# Antibody variants against a discoidin domain-containing protein

The target is a discoidin domain-containing protein from the Terrabacteria group.

Target sequence (residues written without a prefix): MPYSTATGGTTGTCGTSNLAQGRPASASSTENSGTPAGAAFDGNTGTRWASAWSDPQWLQVDLGVSRKICRVTLQWEAAYGKAFRLEASDDMNTWTPLYSTTTGTGGTQTLNVSGTGRYVRMTGTTRGTGYGYSLFEVQVYGTP

Starting Fv (heavy chain H: and light chain L:, each numbered sequentially): VH: QITLKESGPTLVKPTQTLTLTCTFSGFSDPLSESFVSWIRQPPGKALEWLASIGPDDWKTYNPSLKSRLTVTKDTSKNQVVLTMTNMDPVDTATYYCARLTRDREYYWGQGTLVTVSS VL: DIQMTQSPSSLSTSVGDRVTITCRASQDIRKKLAWYQQKPGKAPKLLIYDASLLQSGVASRFSGSGSGTDFTFTISSLQPEDVATYFCQQDFLFRLTFGQGTKLEIK

Predicted starting complex, target first:
Amino acid sequence: MPYSTATGGTTGTCGTSNLAQGRPASASSTENSGTPAGAAFDGNTGTRWASAWSDPQWLQVDLGVSRKICRVTLQWEAAYGKAFRLEASDDMNTWTPLYSTTTGTGGTQTLNVSGTGRYVRMTGTTRGTGYGYSLFEVQVYGTP
Amino acid sequence: QITLKESGPTLVKPTQTLTLTCTFSGFSDPLSESFVSWIRQPPGKALEWLASIGPDDWKTYNPSLKSRLTVTKDTSKNQVVLTMTNMDPVDTATYYCARLTRDREYYWGQGTLVTVSS
Amino acid sequence: DIQMTQSPSSLSTSVGDRVTITCRASQDIRKKLAWYQQKPGKAPKLLIYDASLLQSGVASRFSGSGSGTDFTFTISSLQPEDVATYFCQQDFLFRLTFGQGTKLEIK
């Protein structure tokens, strides 16, 4: 019985390579020097970015080139965003919406999205706790 | 130079309400930007967290004790106050306040022993 | 709630020895674990946070490792002033829980 199976292998399927891993990152703030923006993109789920304990806050990654983005995975620390958005941009001036919510509950979220950009930004507008925003990892996937 | 001082009664009777105040001095960050927690330790036993209060008056309580606890912050007095209702002899413990700053500086008071007895 | 199981409950060893204490969480807490030292009649002192990060002013002989559910605290060379009770604490869910403690003594 010949057949082939591949996870995510059909034409137009979202890729499986994390475009954000190891890429330059920046943020509106960091809680302290132990929780930098880059810790959300280092492939280590034991490290985290954490913001100042206020709203709003943002975390951004530079993918290096413009990409078609089809999936974003967020691994929240306990300090999650209740209301937040994801956006993409080529110039950090014009931002295209990828996702938004006002009812976030933290944990690990896998979000199917559609947009194009070099920069991907999470902007938290209402934090879910009295702390700030904290992410163990943010992963960005695109189409070939 | 940095101090946290727990104050309040050291002896209360069963059913009474305990009010403890933590007064802060010497911190470079304002109290409005910090988290303060209340933790107790019964003699010879493990620490037990009671309540925390943070920026924008965000509060969280130990679920097993929540109906008995109130925590408040008065930034003008540099104080945090814990109220615990319906005290019982099993609540006899050393009560600590602790303050977490954004730079991961975590400061504890010396504690105050509260004895609950008839 | 997340239970923290600490072992051993007590330990007696010699100055200069390597000391190892473990904590196990009842569920994955990533690296949201701290280690404290408490001497009799004193408030707890934070030594390690986020499982492995040394608190400012803490001697380098103290270290921590682990993630998920299994965590280890180590004193590389025990000093006389290290006699104390040591315990772990998690804050993954903002409902803090503490280990029962390990009483460390010198033979």
């Amino acid at each position: 019985m010949p057949y082939s199976t591949a996870t995510g292998g059909t034409t137009g399927t979202c890729g499986t390579s994390n475009l954000a891993q190891g890429r330059p990152a920046s943020a509106s703030s960091t809680e302290n020097s132990g929780t930098p923006a880059g810790a959300a993109f280092d492939g280590n789920t034991g490290t985290r970015w954490a913001s100042a304990w206020s709203d709003p806050q943002w975390l951004q990654v530079d993918l290096g080139v413009s990409r078609k983005i089809c999936r974003v995975t967020l691994q929240w620390e306990a300090a999650y965003g209740k209301a937040f958005r994801l956006e993409a941009s080529d110039d950090m001036n014009t931002w295209t919406p990828l996702y938004s919510t006002t009812t976030g509950t933290g944990g690990t979220q896998t979000l199917n999205v559609s947009g194009t950009g070099r920069y991907v930004r999470m902007t938290g507008t209402t934090r879910g706790t009295g702390y700030g925003y904290s992410l163990f990892e943010v992963q960005v996937y695109g189409t070939p | 130079q940095i101090t946290l001082k727990e104050s309040g009664p050291t002896l209360v009777k069963p059913t009474q309400t305990l009010t403890l105040t933590c007064t802060f001095s010497g911190f470079s960050d304002p109290l409005s930007e910090s988290f303060v927690s209340w933790i107790r330790q019964p003699p010879g036993k493990a620490l037990e967290w009671l309540a925390s209060i943070g920026p924008d008056d965000w509060k969280t309580y130990n679920p097993s004790l929540k109906s008995r606890l109130t925590v408040t912050k008065d930034t003008s007095k540099n104080q945090v106050v814990l109220t615990m209702t319906n005290m019982d002899p099993v609540d006899t413990a050393t009560y600590y306040c602790a303050r977490l700053t954004r730079d991961r500086e975590y400061y504890w008071g010396q504690g105050t022993l509260v004895t609950v007895s008839s | 709630d997340i239970q923290m199981t600490q072992s051993p409950s007590s330990l007696s060893t010699s100055v200069g020895d390597r000391v190892t204490i473990t904590c196990r969480a009842s569920q994955d807490i990533r690296k949201k674990l701290a280690w404290y030292q408490q001497k009799p009649g004193k408030a707890p002192k934070l030594l390690i946070y986020d499982a492995s990060l040394l608190q400012s002013g803490v001697a380098s002989r103290f270290s921590g490792s682990g993630s998920g559910t299994d965590f280890t605290f180590t004193i590389s060379s025990l000093q006389p002033e290290d006699v104390a009770t040591y315990f772990c604490q998690q804050d993954f869910l903002f409902r803090l829980t503490f280990g029962q403690g390990t009483k460390l003594e010198i033979k």

All structures and binding outcomes here are computed predictions, with no experimental measurements behind them.

## 1. H:P55Y

In terms of predicted binding, H:P55Y makes the antibody far inferior to the starting design, which remains the baseline. H:P55 lies in CDR-H2, where it grazes target W53, R127 and G130. With tyrosine there, the complex cannot be modelled reliably. A large aromatic ring may not fit the space, or the loop may depend on proline's restricted backbone to hold its shape.

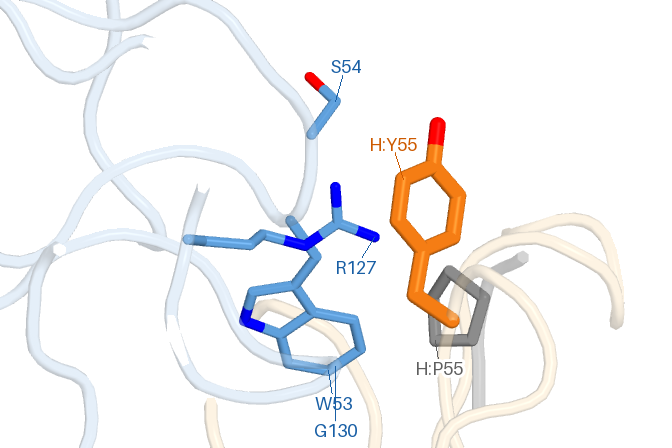
H:P55Y is laid onto the baseline pose, with the old side chain in gray, the new one in orange and target W53, S54, R127 and G130 in blue. Dashes in these pictures mark polar contacts in a single prediction; only those that persist from model to model count as bonds in the text.

## 2. H:W58Q

The binder with H:W58Q is predicted to underperform the baseline by a wide margin, and the replacement is dropped. H:W58, also in CDR-H2, rests against target T129 and G130. Because glycine has no side chain, it leaves the backbone accessible to a flat ring. Glutamine probably cannot cover this loop as the indole does, although the candidate yields no dependable structure to inspect.

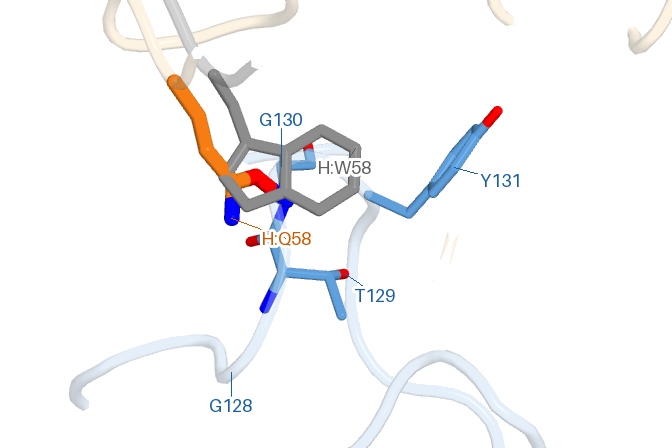
H:W58Q is shown with target G128, T129, G130 and Y131.

## 3. H:P55M

The prediction for H:P55M is a much worse binder, so the baseline stands. Proline's light contacts with target W53, R127 and G130 give way to an uncertain binding arrangement. Methionine is slimmer and more flexible than tyrosine yet also fares badly, which suggests that the difficulty goes beyond fitting an aromatic ring.

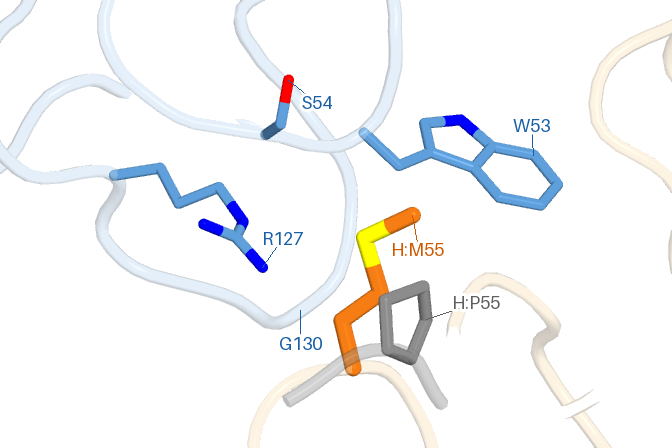
H:P55M is laid onto the baseline pose beside target W53, S54, R127 and G130.

## 4. L:K32R

After L:K32R, the binder is expected to hold the target far more tightly, and this candidate becomes the baseline. In CDR-L1, L:K32 lies against target E77 and forms a salt bridge with it, close to the like charge of target R48. Arginine keeps both the bridge and that unfavorable neighbor, and adds packing against target A78 and Y131. Its longer reach and flat guanidinium group plausibly let it pair a charge and cover a surface at once.

Elsewhere, H:P55 gains a backbone hydrogen bond to target R127, and H:W58 extends over R127 and G128, while L:F94 loses contact with target A78 and A79. The benefit may therefore be spread across both chains.

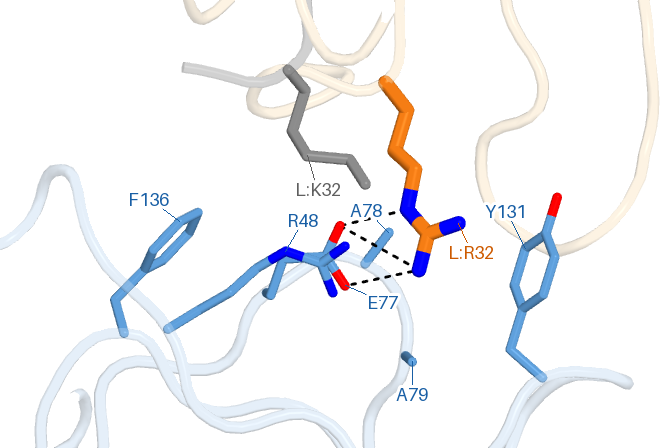
L:K32R is shown with target R48, E77, A78, A79, Y131 and F136.

## 5. H:F35E

The sequence containing H:F35E is computed to bind much more loosely and is set aside. H:F35 in CDR-H1 nestles against target W53, G130 and Y131. Glutamate contacts only Y131, to which it also hydrogen-bonds. The antibody shifts, making other contacts with Y131 but losing those from H:P55 and H:W58 to target R127. A carboxylate is costly to remove from water and is probably a poor substitute for a ring in this aromatic patch.

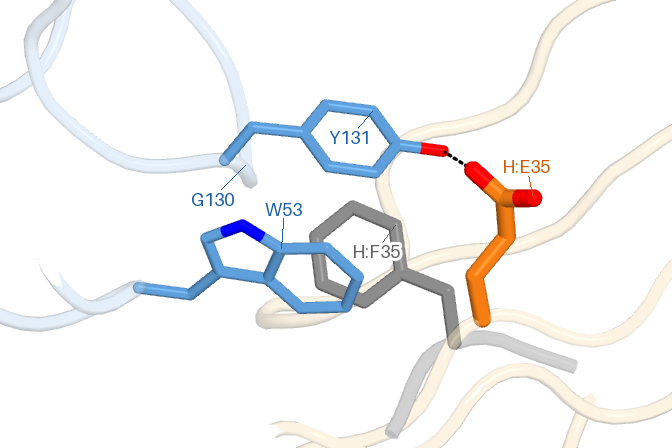
H:F35E is shown with target W53, G130 and Y131.

## 6. L:L93F

Set against the baseline, the L:L93F variant is a far weaker binder in the model, so leucine stays. L:L93 in CDR-L3 touches target Y80 and T129, whereas phenylalanine meets A78 instead. The binding orientation changes and, despite some new contacts, CDR-H2 loses interactions with target R127 and G128. The larger, stiffer side chain apparently cannot take leucine's place without moving the antibody.

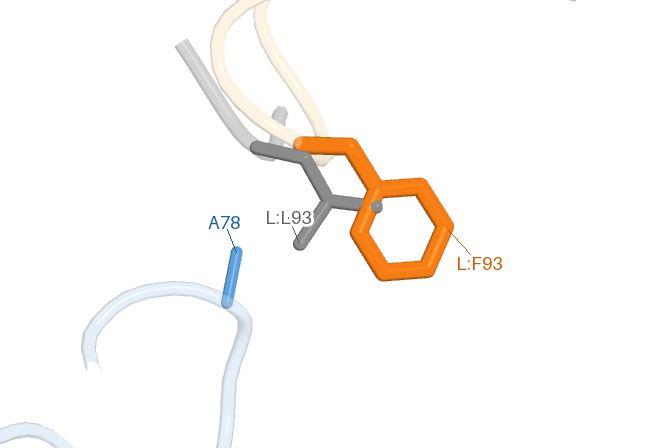
L:L93F is shown near target A78, with the baseline binder laid onto the new pose.

## 7. H:P55F

H:P55F leaves the antibody far inferior to the baseline in predicted binding and is not kept. In the current baseline, H:P55 sits against target W53 while its backbone hydrogen-bonds to R127. Phenylalanine, like tyrosine and methionine, gives no trustworthy placement. All three add bulk and remove proline's backbone constraint, so these two possible causes cannot be separated.

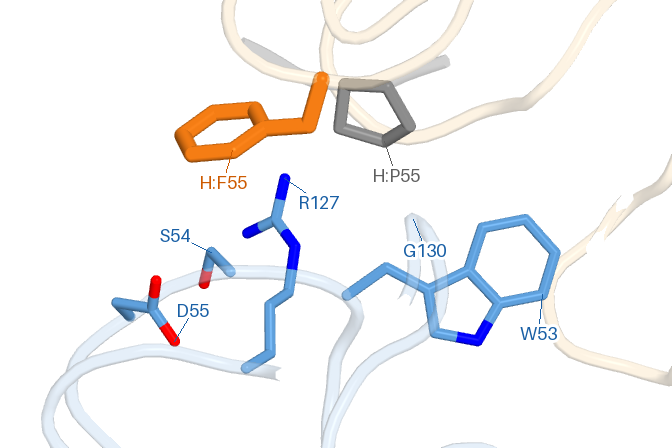
H:P55F is shown with target W53, S54, D55, R127 and G130.

## 8. H:R102K

The binder with H:R102K is expected to fall far short of the baseline, which is retained. H:R102 in CDR-H3 hydrogen-bonds to the backbone of target T30 and E31, lies along E31, A52 and W53, and bonds to N32 through its own backbone. Lysine keeps only a glancing contact with W53, and CDR-H2 contacts with target R127 and G128 also disappear. Positive charge alone is evidently insufficient here.

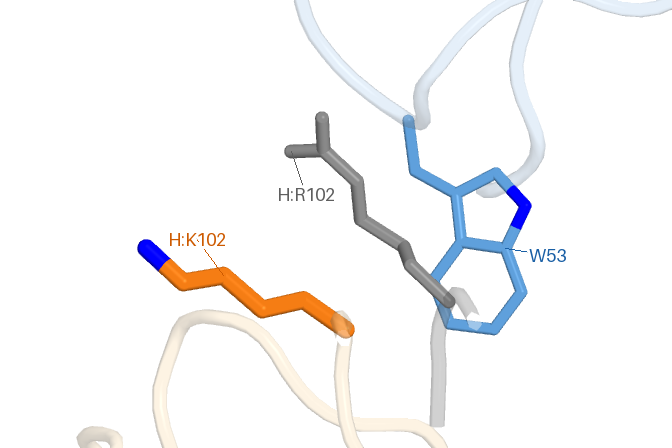
H:R102K is shown near target W53, with the baseline binder laid onto the new pose.

## 9. L:R32T

L:R32T is predicted to give a much worse binder, and arginine is kept. The salt bridge to target E77 and the packing against A78 and Y131 dwindle to faint contacts with E77 and A78. The antibody moves, and L:R30 loses its hydrogen bond to the backbone of target W76. Short, neutral threonine removes the like charge beside target R48, but that relief seems small compared with the loss of reach and charge pairing.

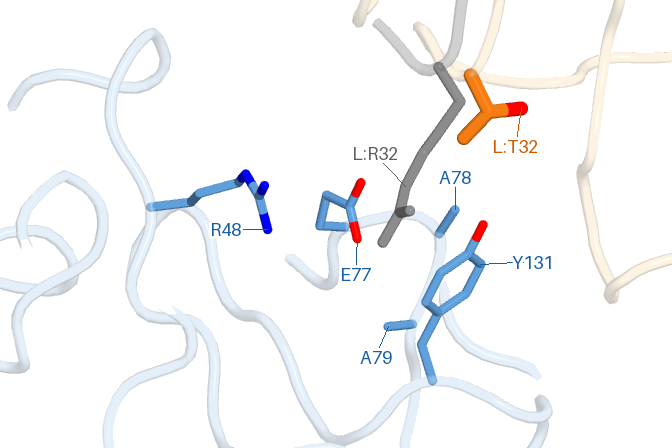
L:R32T is shown with target R48, E77, A78, A79 and Y131.

## 10. H:R102M

After H:R102M, the modelled binder holds the target about as tightly as before, and the baseline is unchanged. Methionine gives up arginine's hydrogen bonds to target T30 and E31. It preserves the packing along E31, A52 and W53, as well as the backbone bond to N32. Taken with the lysine result, this suggests that covering the surface matters more than charge. Lysine's compact, strongly hydrated ammonium group may settle there less readily than a flat guanidinium or a nonpolar thioether.

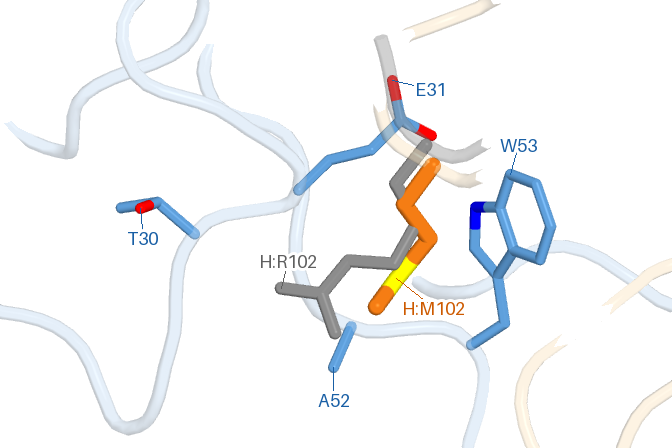
H:R102M is shown with target T30, E31, A52 and W53.

## 11. H:L100F

The sequence containing H:L100F binds with essentially unchanged predicted tightness and is not carried forward. H:L100 in CDR-H3 presses against target W53, while phenylalanine only brushes it. The larger side chain thus adds no packing, and the contacts do not explain why the looser fit costs so little.

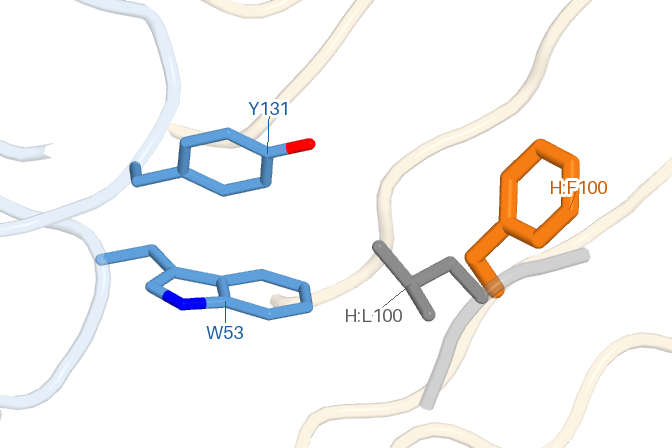
H:L100F is shown with target W53 and Y131.

## 12. H:W58N

Compared with the baseline, the H:W58N variant is computed to be a far weaker binder and is discarded. H:W58 now spans target R127, G128, T129 and G130, whereas asparagine gives no reliable model of the complex. Both amides tried here fare poorly, consistent with a need for a broad surface against this glycine-rich loop.

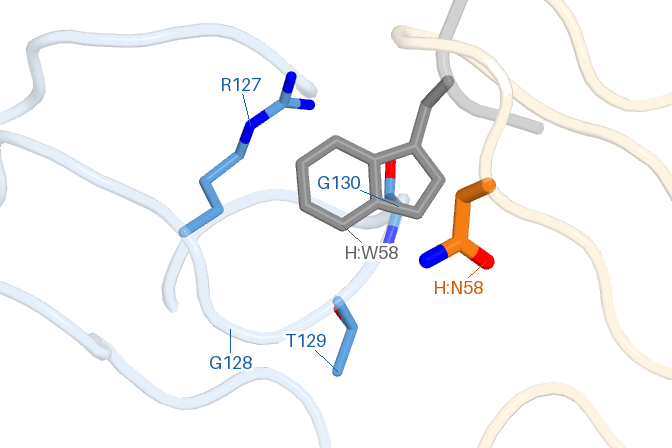
H:W58N is shown with target R127, G128, T129 and G130.

## 13. L:K31F

In terms of predicted binding, L:K31F makes the antibody superior to the baseline, and it is carried forward with L:K32R. In the outgoing baseline, L:K31 of CDR-L1 has no consistent partner on the target. Phenylalanine settles against F136 on a target strand. The gain probably comes from burying two nonpolar rings together at a position with little to lose.

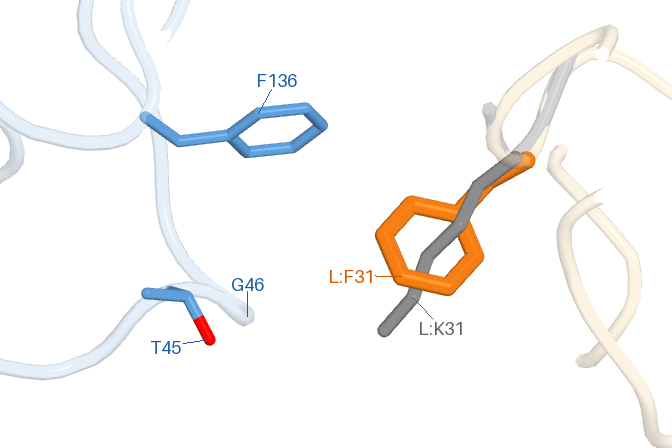
L:K31F is shown with target T45, G46 and F136.

## 14. H:E33D

The binder with H:E33D is expected to roughly match the baseline, so glutamate stays. Either acid at this CDR-H1 position only skims target W53. Shortening the side chain by a methylene group preserves its charge and appears to disturb nothing important.

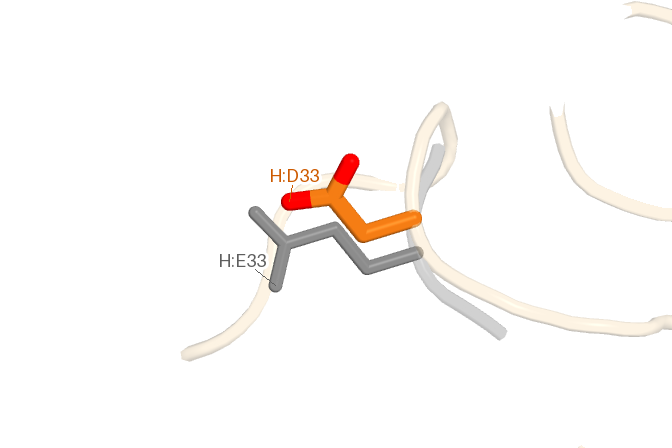
H:E33D is shown with no target residue close enough to be drawn.

## 15. H:D103S

The prediction marks H:D103S as a probably neutral replacement, and it is not adopted. Aspartate and serine at this CDR-H3 position both make marginal contact with target N32. The negative charge seems to contribute little, even though the residue adjoins the closely engaged H:R102.

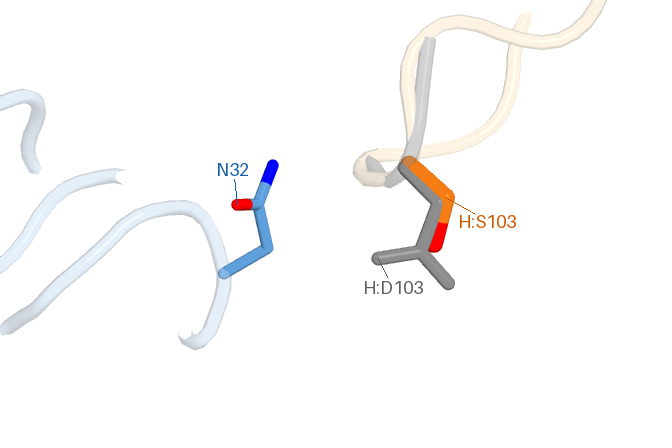
H:D103S is shown with target N32.

## 16. H:D56E

After H:D56E, the binder is predicted to grip the target more tightly, and this candidate becomes the baseline. H:D56 in CDR-H2 forms a salt bridge with target R127. Glutamate maintains it while also touching target S54 and hydrogen-bonding to the backbone of D55. The extra methylene group likely supplies the reach for these contacts, which appear to outweigh the approach to the negative charge of target D55.

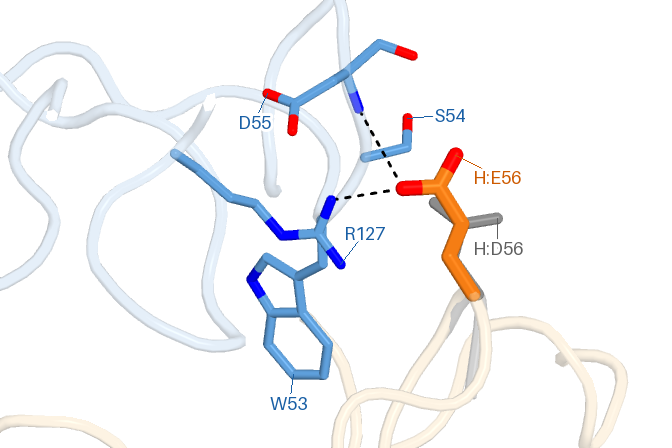
H:D56E is shown with target W53, S54, D55 and R127.

## The resulting design

The best design combines L:K32R/L:K31F/H:D56E and is predicted to bind far better than the starting Fv.

Final sequence: VH: QITLKESGPTLVKPTQTLTLTCTFSGFSDPLSESFVSWIRQPPGKALEWLASIGPEDWKTYNPSLKSRLTVTKDTSKNQVVLTMTNMDPVDTATYYCARLTRDREYYWGQGTLVTVSS VL: DIQMTQSPSSLSTSVGDRVTITCRASQDIRFRLAWYQQKPGKAPKLLIYDASLLQSGVASRFSGSGSGTDFTFTISSLQPEDVATYFCQQDFLFRLTFGQGTKLEIK

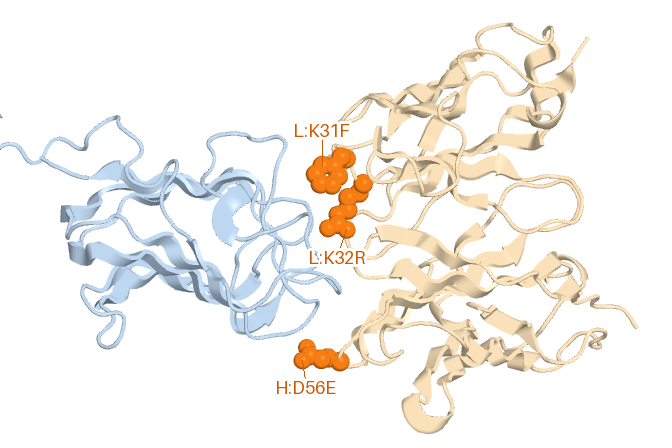
The whole final complex is shown with the target in pale blue, the binder in pale orange and the side chains of L:K32R/L:K31F/H:D56E as orange spheres.

## What the target asks of a binder

In the heavy chain, the predictions favor a close fit around target W53 and the loop from R127 to Y131. This means an aromatic ring at H:35, proline at H:55, tryptophan at H:58, and an acid at H:56, preferably glutamate, to pair with R127. H:102 calls for a long side chain that lies along target E31, A52 and W53, as arginine and methionine both do.

In the light chain, they favor arginine at L:32 to bridge to target E77 while reaching A78 and Y131. They also favor phenylalanine at L:31, which in the final model touches target R48 and E77 as well as F136.

The predictions tolerate the replacements tried at H:33, H:100 and H:103 without rewarding them. They argue against bulky residues at H:55, amides at H:58, glutamate at H:35, lysine at H:102, threonine at L:32 and phenylalanine at L:93. Even a replacement that conserves charge deserves a check of its reach and shape, since lysine and arginine, or aspartate and glutamate, can fare differently where they meet this target closely.